Client: The target is ribosome maturation factor RimM from Bacteroidales.

Target sequence: MLKVARILKSNGVEGAVLVSSPDFDLLEITGPVFIDFDGLPVPFFIEDSSPRGIGKYIIKLNDVCSLSDAQEMVGRDIMIDAEDIEDLEESFDYIGWKVYDSGSFLGEVSGVEPIPGNMCLYVKGFEGEVMVPLHEDFIESANPQEQILYLKLPKGLY

Starting binder: DIREILLELASQGNFFEAFRRLREMAKGMSWEEYRSLKRELYPEFRELFREFRREWRERRREEEEQ

The predicted pose of the binder on its target:
């Protein structure tokens, strides 16, 4: 098990939490995570992850649905199987994910252009394919269970 | 049926072994096949996690009453 984040506080009344993950991109975690309850790894899936500054995220864990549920998590570590880290770093891409721009469906990811410091997605919709820069500032949230990426892109970017 | 084997391991609470086996099988799969298998399995694992957490909370409550 490898620690990837620390839960800092509850966020809102619907069970979301603010987490610190300075070394890992939580947007790329699609598999199970484990929260350490005094040495017992309790499993969850991340249902939504939203970047909130450097190394910080608001996440929604499955079945954590109230302020009370979220408060139970505060101060605890989020862990993953160390072997899953290798899979994340080597194989993660957004291929096949649905992409929304400001609530409107843009298309499905058909490819990735790995430009250093400026990764871009090719997103194929019914009217054609567009190239979209994937910058943290443009990401509203990601739902890895449904493979949906919610973006808010600058006007005129495509 | 590999899906049934993985679900049986998970239902016994042996999640690490279930995911280890999934990763070993993935070595023989295309990326698309692996994603498709995970898409089928993760909803089932999500339900098994919920059952595990329910039982865990019950045990914790009992321990606190001692």
């Amino acid at each position: 098990m490898l620690k990837v984040a620390r839960i800092l506080k509850s966020n809102g009344v619907e069970g979301a939490v603010l987490v610190s993950s300075p070394d890992f991109d939580l947007l790329e975690i699609t598999g199970p995570v484990f929260i350490d309850f005094d040495g017992l790894p309790v499993p969850f899936f991340i249902e939504d992850s939203s970047p909130r500054g450097i190394g910080k995220y608001i996440i929604k864990l499955n079945d954590v649905c109230s302020l009370s549920d979220a408060q139970e998590m505060v101060g605890r570590d989020i862990m993953i199987d160390a072997e899953d880290i290798e899979d994340l770093e080597e194989s993660f891409d957004y291929i096949g994910w649905k992409v929304y721009d400001s609530g409107s469906f843009l298309g499905e990811v058909s490819g990735v252009e790995p430009i250093p410091g400026n990764m871009c997605l090719y997103v194929k919709g019914f009217e054609g394919e567009v190239m979209v820069p994937l910058h943290e500032d443009f990401i509203e949230s990601a739902n890895p269970q449904e493979q949906i990426l919610y973006l808010k892109l600058p006007k005129g970017l495509y | 049926d590999i899906r049934e084997i993985l679900l049986e391991l998970a239902s016994q609470g042996n999640f690490f072994e279930a995911f280890r086996r999934l990763r070993e099988m993935a070595k023989g799969m295309s990326w698309e096949e692996y994603r498709s298998l995970k898409r089928e399995l993760y909803p089932e694992f999500r339900e098994l996690f919920r059952e595990f957490r329910r039982e865990w909370r019950e045990r914790r409550r009992e321990e606190e009453e001692q």

Consultant: All structures and binding effects discussed here are computed predictions, not experimental measurements.

Client: What does R23Q+R60Q do to the binder?

Consultant: It is predicted to be strongly deleterious. In the starting design, our parent, R23 forms salt bridges with the target's D81, E83 and D84, and R60 with its E72. The edited binder has no reliable placement, plausibly because glutamine can hydrogen-bond but lacks the charge to complement these acids.

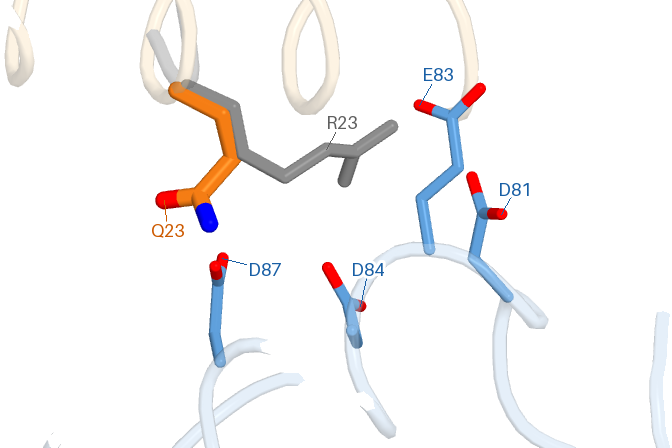
R23Q overlaid on the parent's pose, with the old side chain gray, the new one orange, and target D81, E83, D84 and D87 blue. Throughout, dashed lines are the polar contacts of just the one model drawn; the text follows the consensus of the predictions, so the two can differ.

Client: What about F15H+F16L+F19L?

Consultant: The modelled interaction gets much weaker. On the parent's second helix, F15 touches target P43, F16 touches target M1, F34 and P41, and F19 touches target P32. Replacing these rings together may remove too much nonpolar surface, though the new pose is too uncertain to interpret.

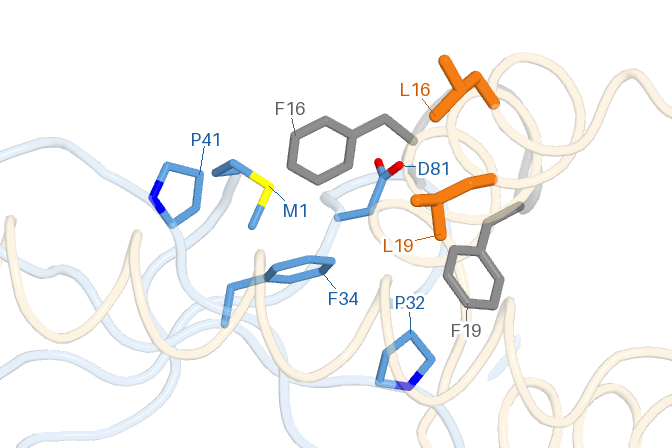
F16L and F19L overlaid on the parent's pose, near target M1, P32, F34 and P41.

Client: And R23Q+F49L+F52M?

Consultant: This is predicted to be highly deleterious, with no dependable pose. On the parent's third helix, F49 lies against target P32, P43, F44 and F45, and F52 against target V42 and P43. Leucine and methionine may cover that patch poorly, but R23's charge disappears too, so the blame cannot be divided.

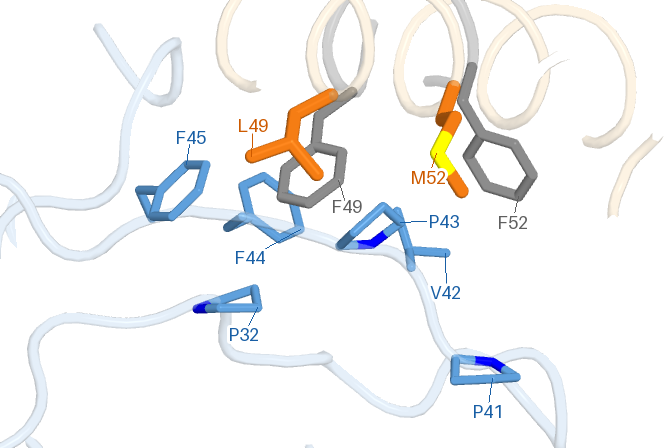
F49L and F52M overlaid on the parent's pose, beside target P32 and P41 through F45.

Client: How does L6I+F16L+R20A fare?

Consultant: It is predicted to be beneficial, and becomes the parent. L16 keeps the old ring's contacts with target M1 and F34, and trades P41 for D81. Binder position 6 makes no lasting contact before or after, and A20 gives up only a marginal touch on target E83. Position 16 apparently needs no ring, although no single edit can be credited.

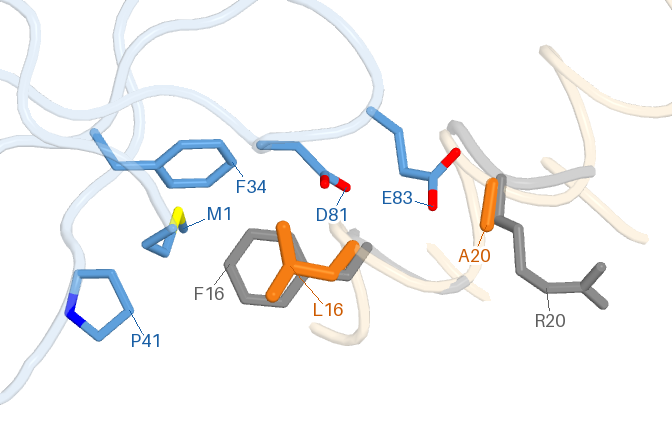
F16L and R20A with target M1, F34, P41, D81 and E83.

Client: What happens with Y42L+R46Y+F52N?

Consultant: The modelled interaction becomes far weaker. The parent's Y42 rests on target G31 and F45, R46 also leans on that F45, and F52 covers target V42 and P43. No trustworthy pose remains. Reshaping the contacts around target F45 could be costly, as could putting polar asparagine against a nonpolar strand.

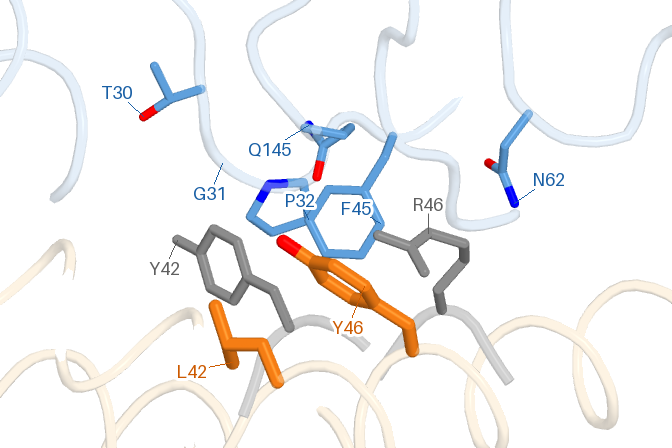
R46Y and Y42L overlaid on the parent's pose, near target G31, P32, F45 and Q145.

Client: And F15H+L41V+W56L?

Consultant: The prediction is strongly deleterious, and the binder sits differently. Its F15 touches target F34 and P43, whereas H15 meets target F45 and hydrogen-bonds to Q145. W56 spans target F37, L40 and V42, but L56 finds no stable partner, perhaps because it is too small. Binder position 41 stays out of steady contact.

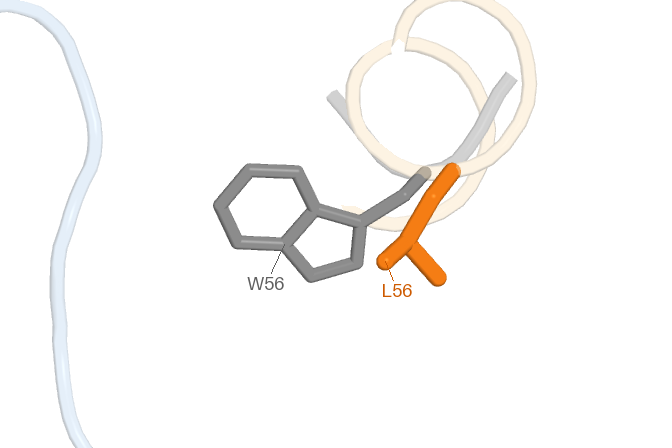
W56L with the parent overlaid on the new pose, and no target residue near enough to draw.

Client: What does R35F+Y42L+R53F do?

Consultant: It greatly weakens the modelled interaction, leaving the placement unresolved. The parent's R35 pairs with target D93 and hydrogen-bonds to the I95 backbone. R53 lies along target V42 and F44, hydrogen-bonds to the P43 backbone and pairs with D63. Phenylalanine cannot make those polar links, and leucine may not replace Y42 against target G31 and F45.

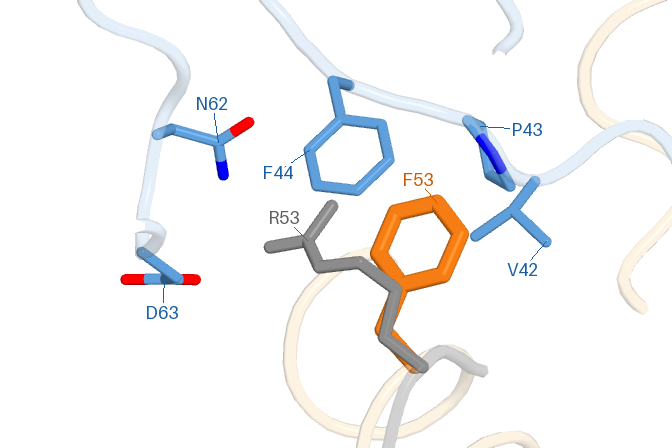
R53F overlaid on the parent's pose, beside target V42, P43, F44 and D63.

Client: How about R23Y+R46T+W56M?

Consultant: That is predicted to be very deleterious, and no convincing pose emerges. Tyrosine cannot reproduce R23's salt bridges to target D81 and D84. Threonine may fall short of target F45, which R46 reaches, while methionine offers less surface than W56 to target F37, L40 and V42.

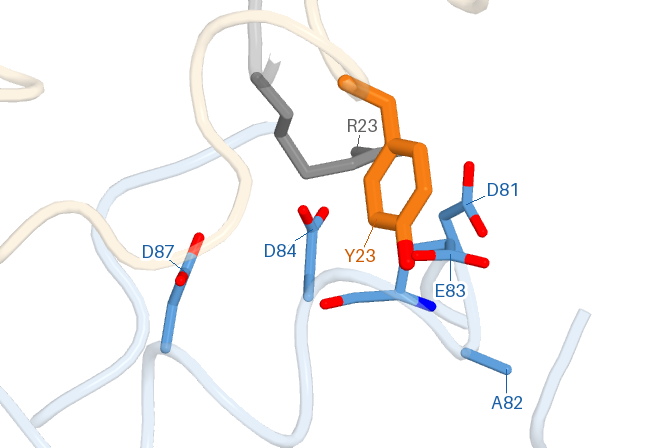
R23Y overlaid on the parent's pose, near target D81, E83, D84 and D87.

Client: And F19L+K27R?

Consultant: The modelled interaction gets much stronger, and this design becomes the parent. Where F19 touches target P32, L19 touches both P32 and F34. Binder position 27 has no persistent contact with either side chain. Branched leucine may fit this nonpolar spot better, but the edits are not separated.

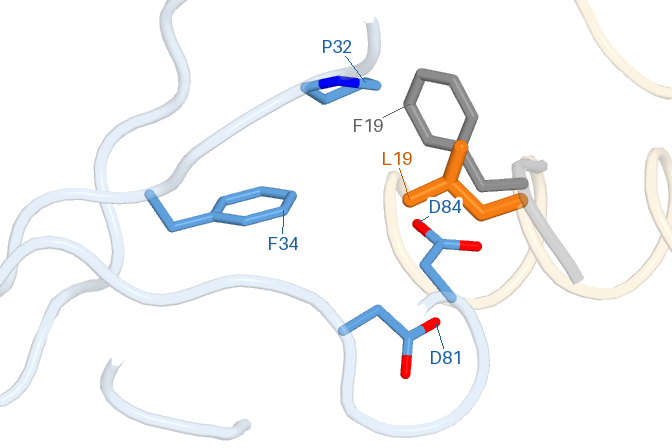
F19L with target P32, F34, D81 and D84.

Client: What comes of R23F+F49M+R53S?

Consultant: It is predicted to be strongly deleterious, with no credible placement. The edits remove R23's charge beside target D81, E83 and D84, F49's ring over target P32 and P43 through F45, and R53's reach to target D63 and the P43 backbone. Any of these losses could matter.

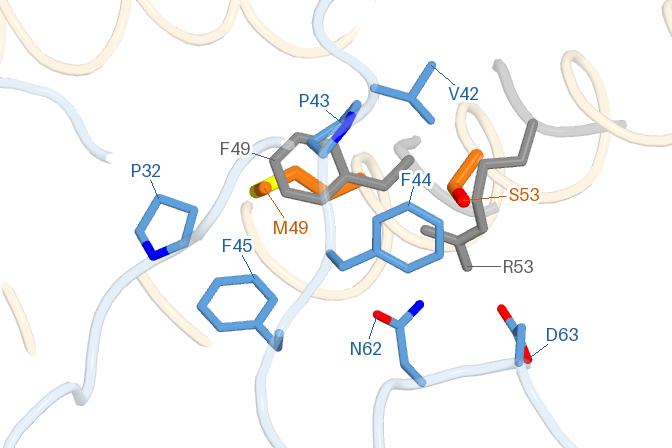
R53S and F49M with target P32, V42 through F45, and D63.

Client: What about N14E+R39E?

Consultant: The modelled interaction gets weaker. The binder's loop position 14 has no steady contact either way, and E39 loses only R39's glancing touch on target Q147. Contacts explain little here, though added negative charge may be unfavorable near this acidic target.

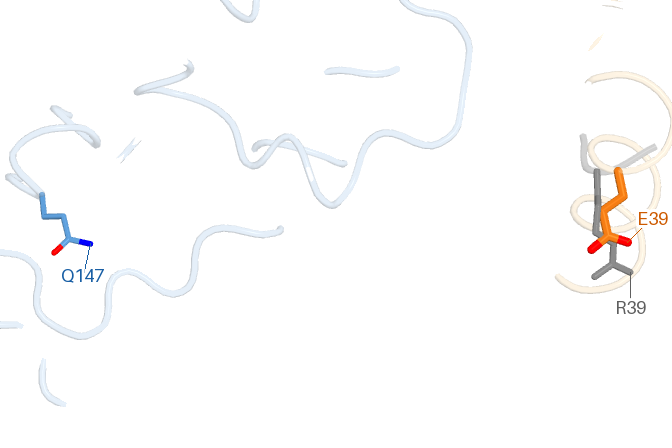
R39E with target Q147.

Client: And S30G+R39E+F45L?

Consultant: This is predicted to be highly deleterious. Binder L45 still touches target F45, as the old ring does, while G30 and E39 make no lasting contact. Elsewhere, L16 loses target D81, and R35 loses its salt bridge to target D93. Glycine in the loop might loosen the arrangement of the binder's helices.

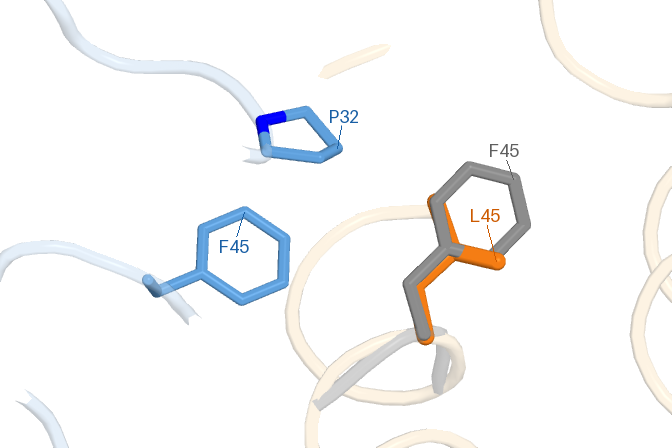
Binder F45L with target P32 and F45.

Client: How does L19K+R50E+R60Q do?

Consultant: The modelled interaction is far weaker, and the pose is uncertain. Lysine brings a charge to where L19 meets nonpolar target P32 and F34. R50E puts an acid in place of a partner for target D63, and R60Q removes the charge paired with target E72. Each is a plausible mismatch.

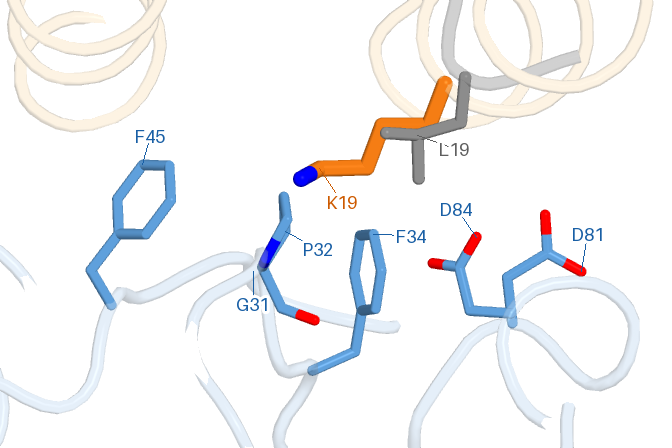
L19K overlaid on the parent's pose, near target P32, F34, D81 and D84.

Client: What about R46F+R50K?

Consultant: The pair is predicted to be severely deleterious, without a reliable pose. In the parent, R46 rests against target F45 and R50 forms a salt bridge with target D63. Lysine keeps the charge at 50, so arginine's shape may matter there, or position 46 may accept a ring poorly.

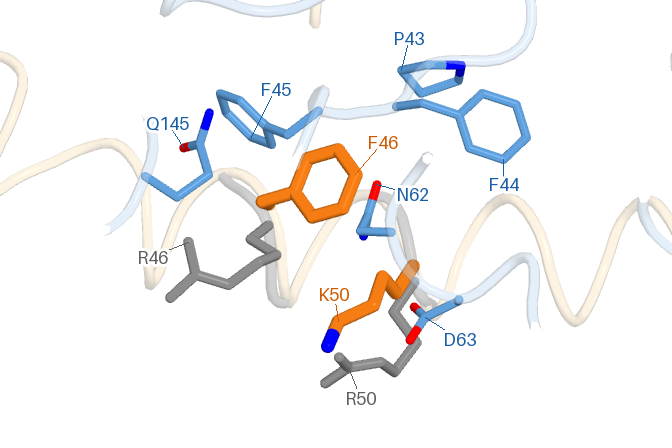
R46F and R50K overlaid on the parent's pose, near target F45, N62, D63 and Q145.

Client: And L19F+M25L+W56Y?

Consultant: The modelled interaction weakens greatly. F19 retains L19's contacts with target P32 and F34, and binder position 25 remains without a steady partner. Y56 keeps target F37 and L40 but loses V42, and binder Y34 loses its hydrogen bond to target D87. The smaller ring at 56 or a poorer fit at 19 could be responsible.

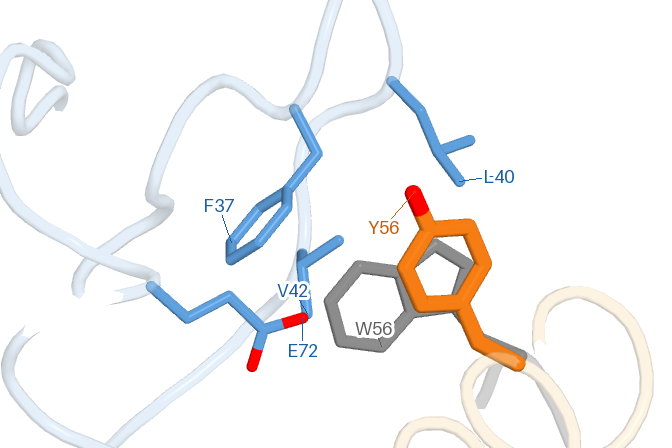
W56Y with target F37, L40, V42 and E72.

Client: What does I2V+F45L do?

Consultant: It is predicted to be neutral, so the parent stays. Binder position 2 has no stable contact in either form, and L45 preserves the contact with target F45. A smaller nonpolar side chain seems sufficient there.

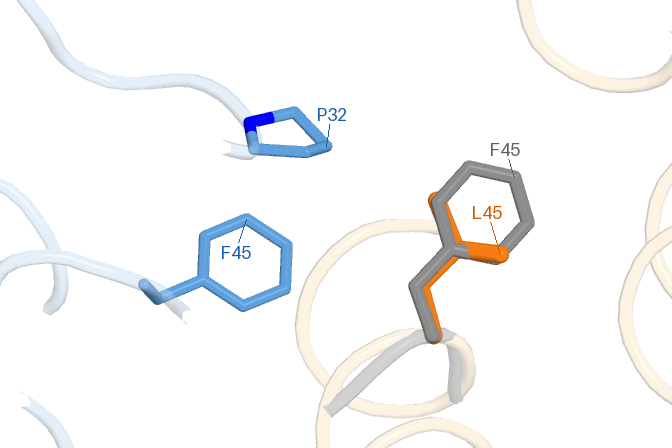
Binder F45L beside target P32 and F45.

Client: How about F52Y+R59E?

Consultant: The modelled interaction is essentially unchanged, and the parent is kept. Y52 holds target P43 but loses V42, while binder position 59 makes no steady contact either way. R39 gains contact with target Q147, L16 loses target F34, and R23 loses its bridge to target E83. These shifts may be minor or may offset each other.

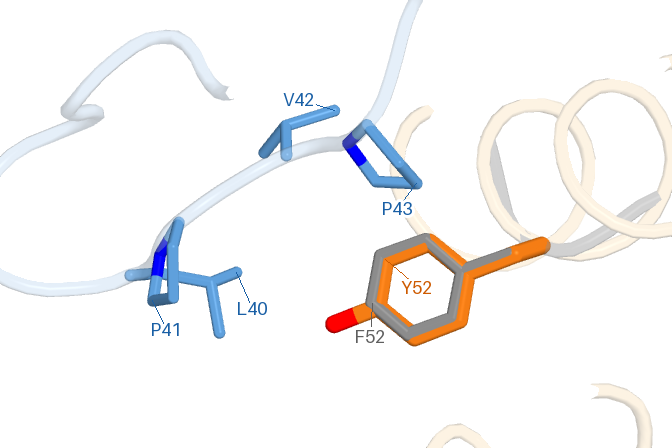
F52Y with target L40, P41, V42 and P43.

Client: And R39E+F45L?

Consultant: That is predicted to be deleterious. L45 still meets target F45, but E39 no longer grazes target Q147, and binder L16, Y34 and R35 lose their links to target D81, D87 and D93, respectively. Since F45L is tolerated alongside I2V, R39E is the likelier cause, perhaps through charge repulsion. The earlier design that differs only by adding S30G fares worse still, suggesting that glycine has its own cost.

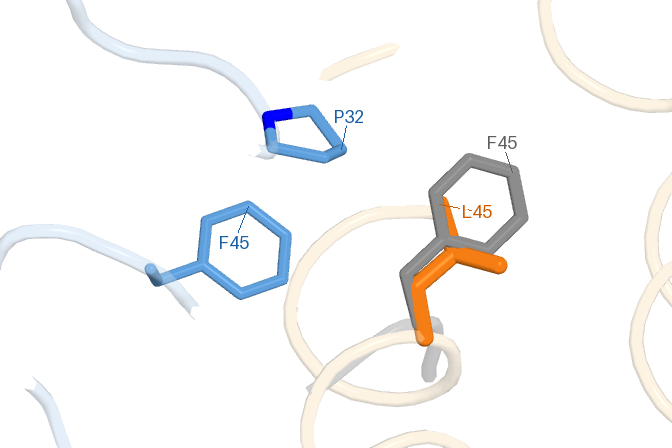
Binder F45L near target P32 and F45.

Client: Which design is best overall?

Consultant: The one carrying L6I+F16L+R20A and F19L+K27R. Its predicted interaction is much stronger than the starting binder's, and its interface is modelled with confidence.

Its sequence is: DIREIILELASQGNFLEALARLREMARGMSWEEYRSLKRELYPEFRELFREFRREWRERRREEEEQ

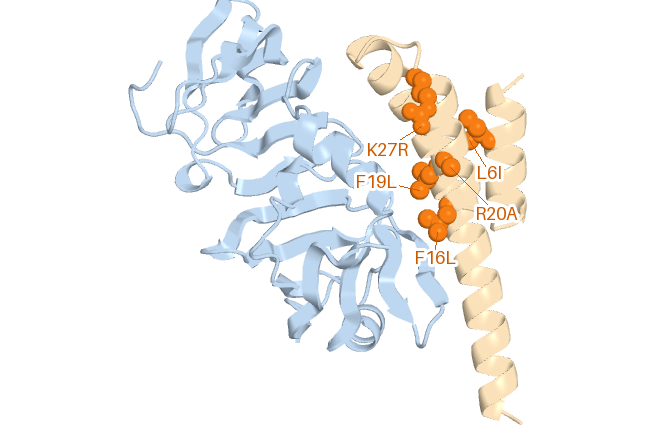
The final complex, with the target pale blue, the binder pale orange, and side chains that differ from the start as orange spheres.

Client: What does this target want from a binder?

Consultant: The predictions favor a nonpolar core bordered by positive charge, although grouped edits leave individual roles inferred. Binder F15, L16 and L19 cover the patch around target P32, F34 and P43, with leucine suiting 16 and 19. Aromatic Y42, F49, F52 and W56 follow the target's surface around F37 and L40 through F45, helped by R46's long side chain. Binder position 45 appears to tolerate leucine, and 52 tyrosine.

Around that core, the predictions favor arginine at 23 for target D81, E83 and D84, at 35 for D93, at 50 and 53 for D63, and at 60 for E72. Binder Y34 and K38 engage target D87. The predictions argue against stripping those charges, placing acids at binder positions 39 or 50, putting glycine at 30, or making the core polar. Every design that shrinks F49 or W56 is also predicted to bind much more weakly.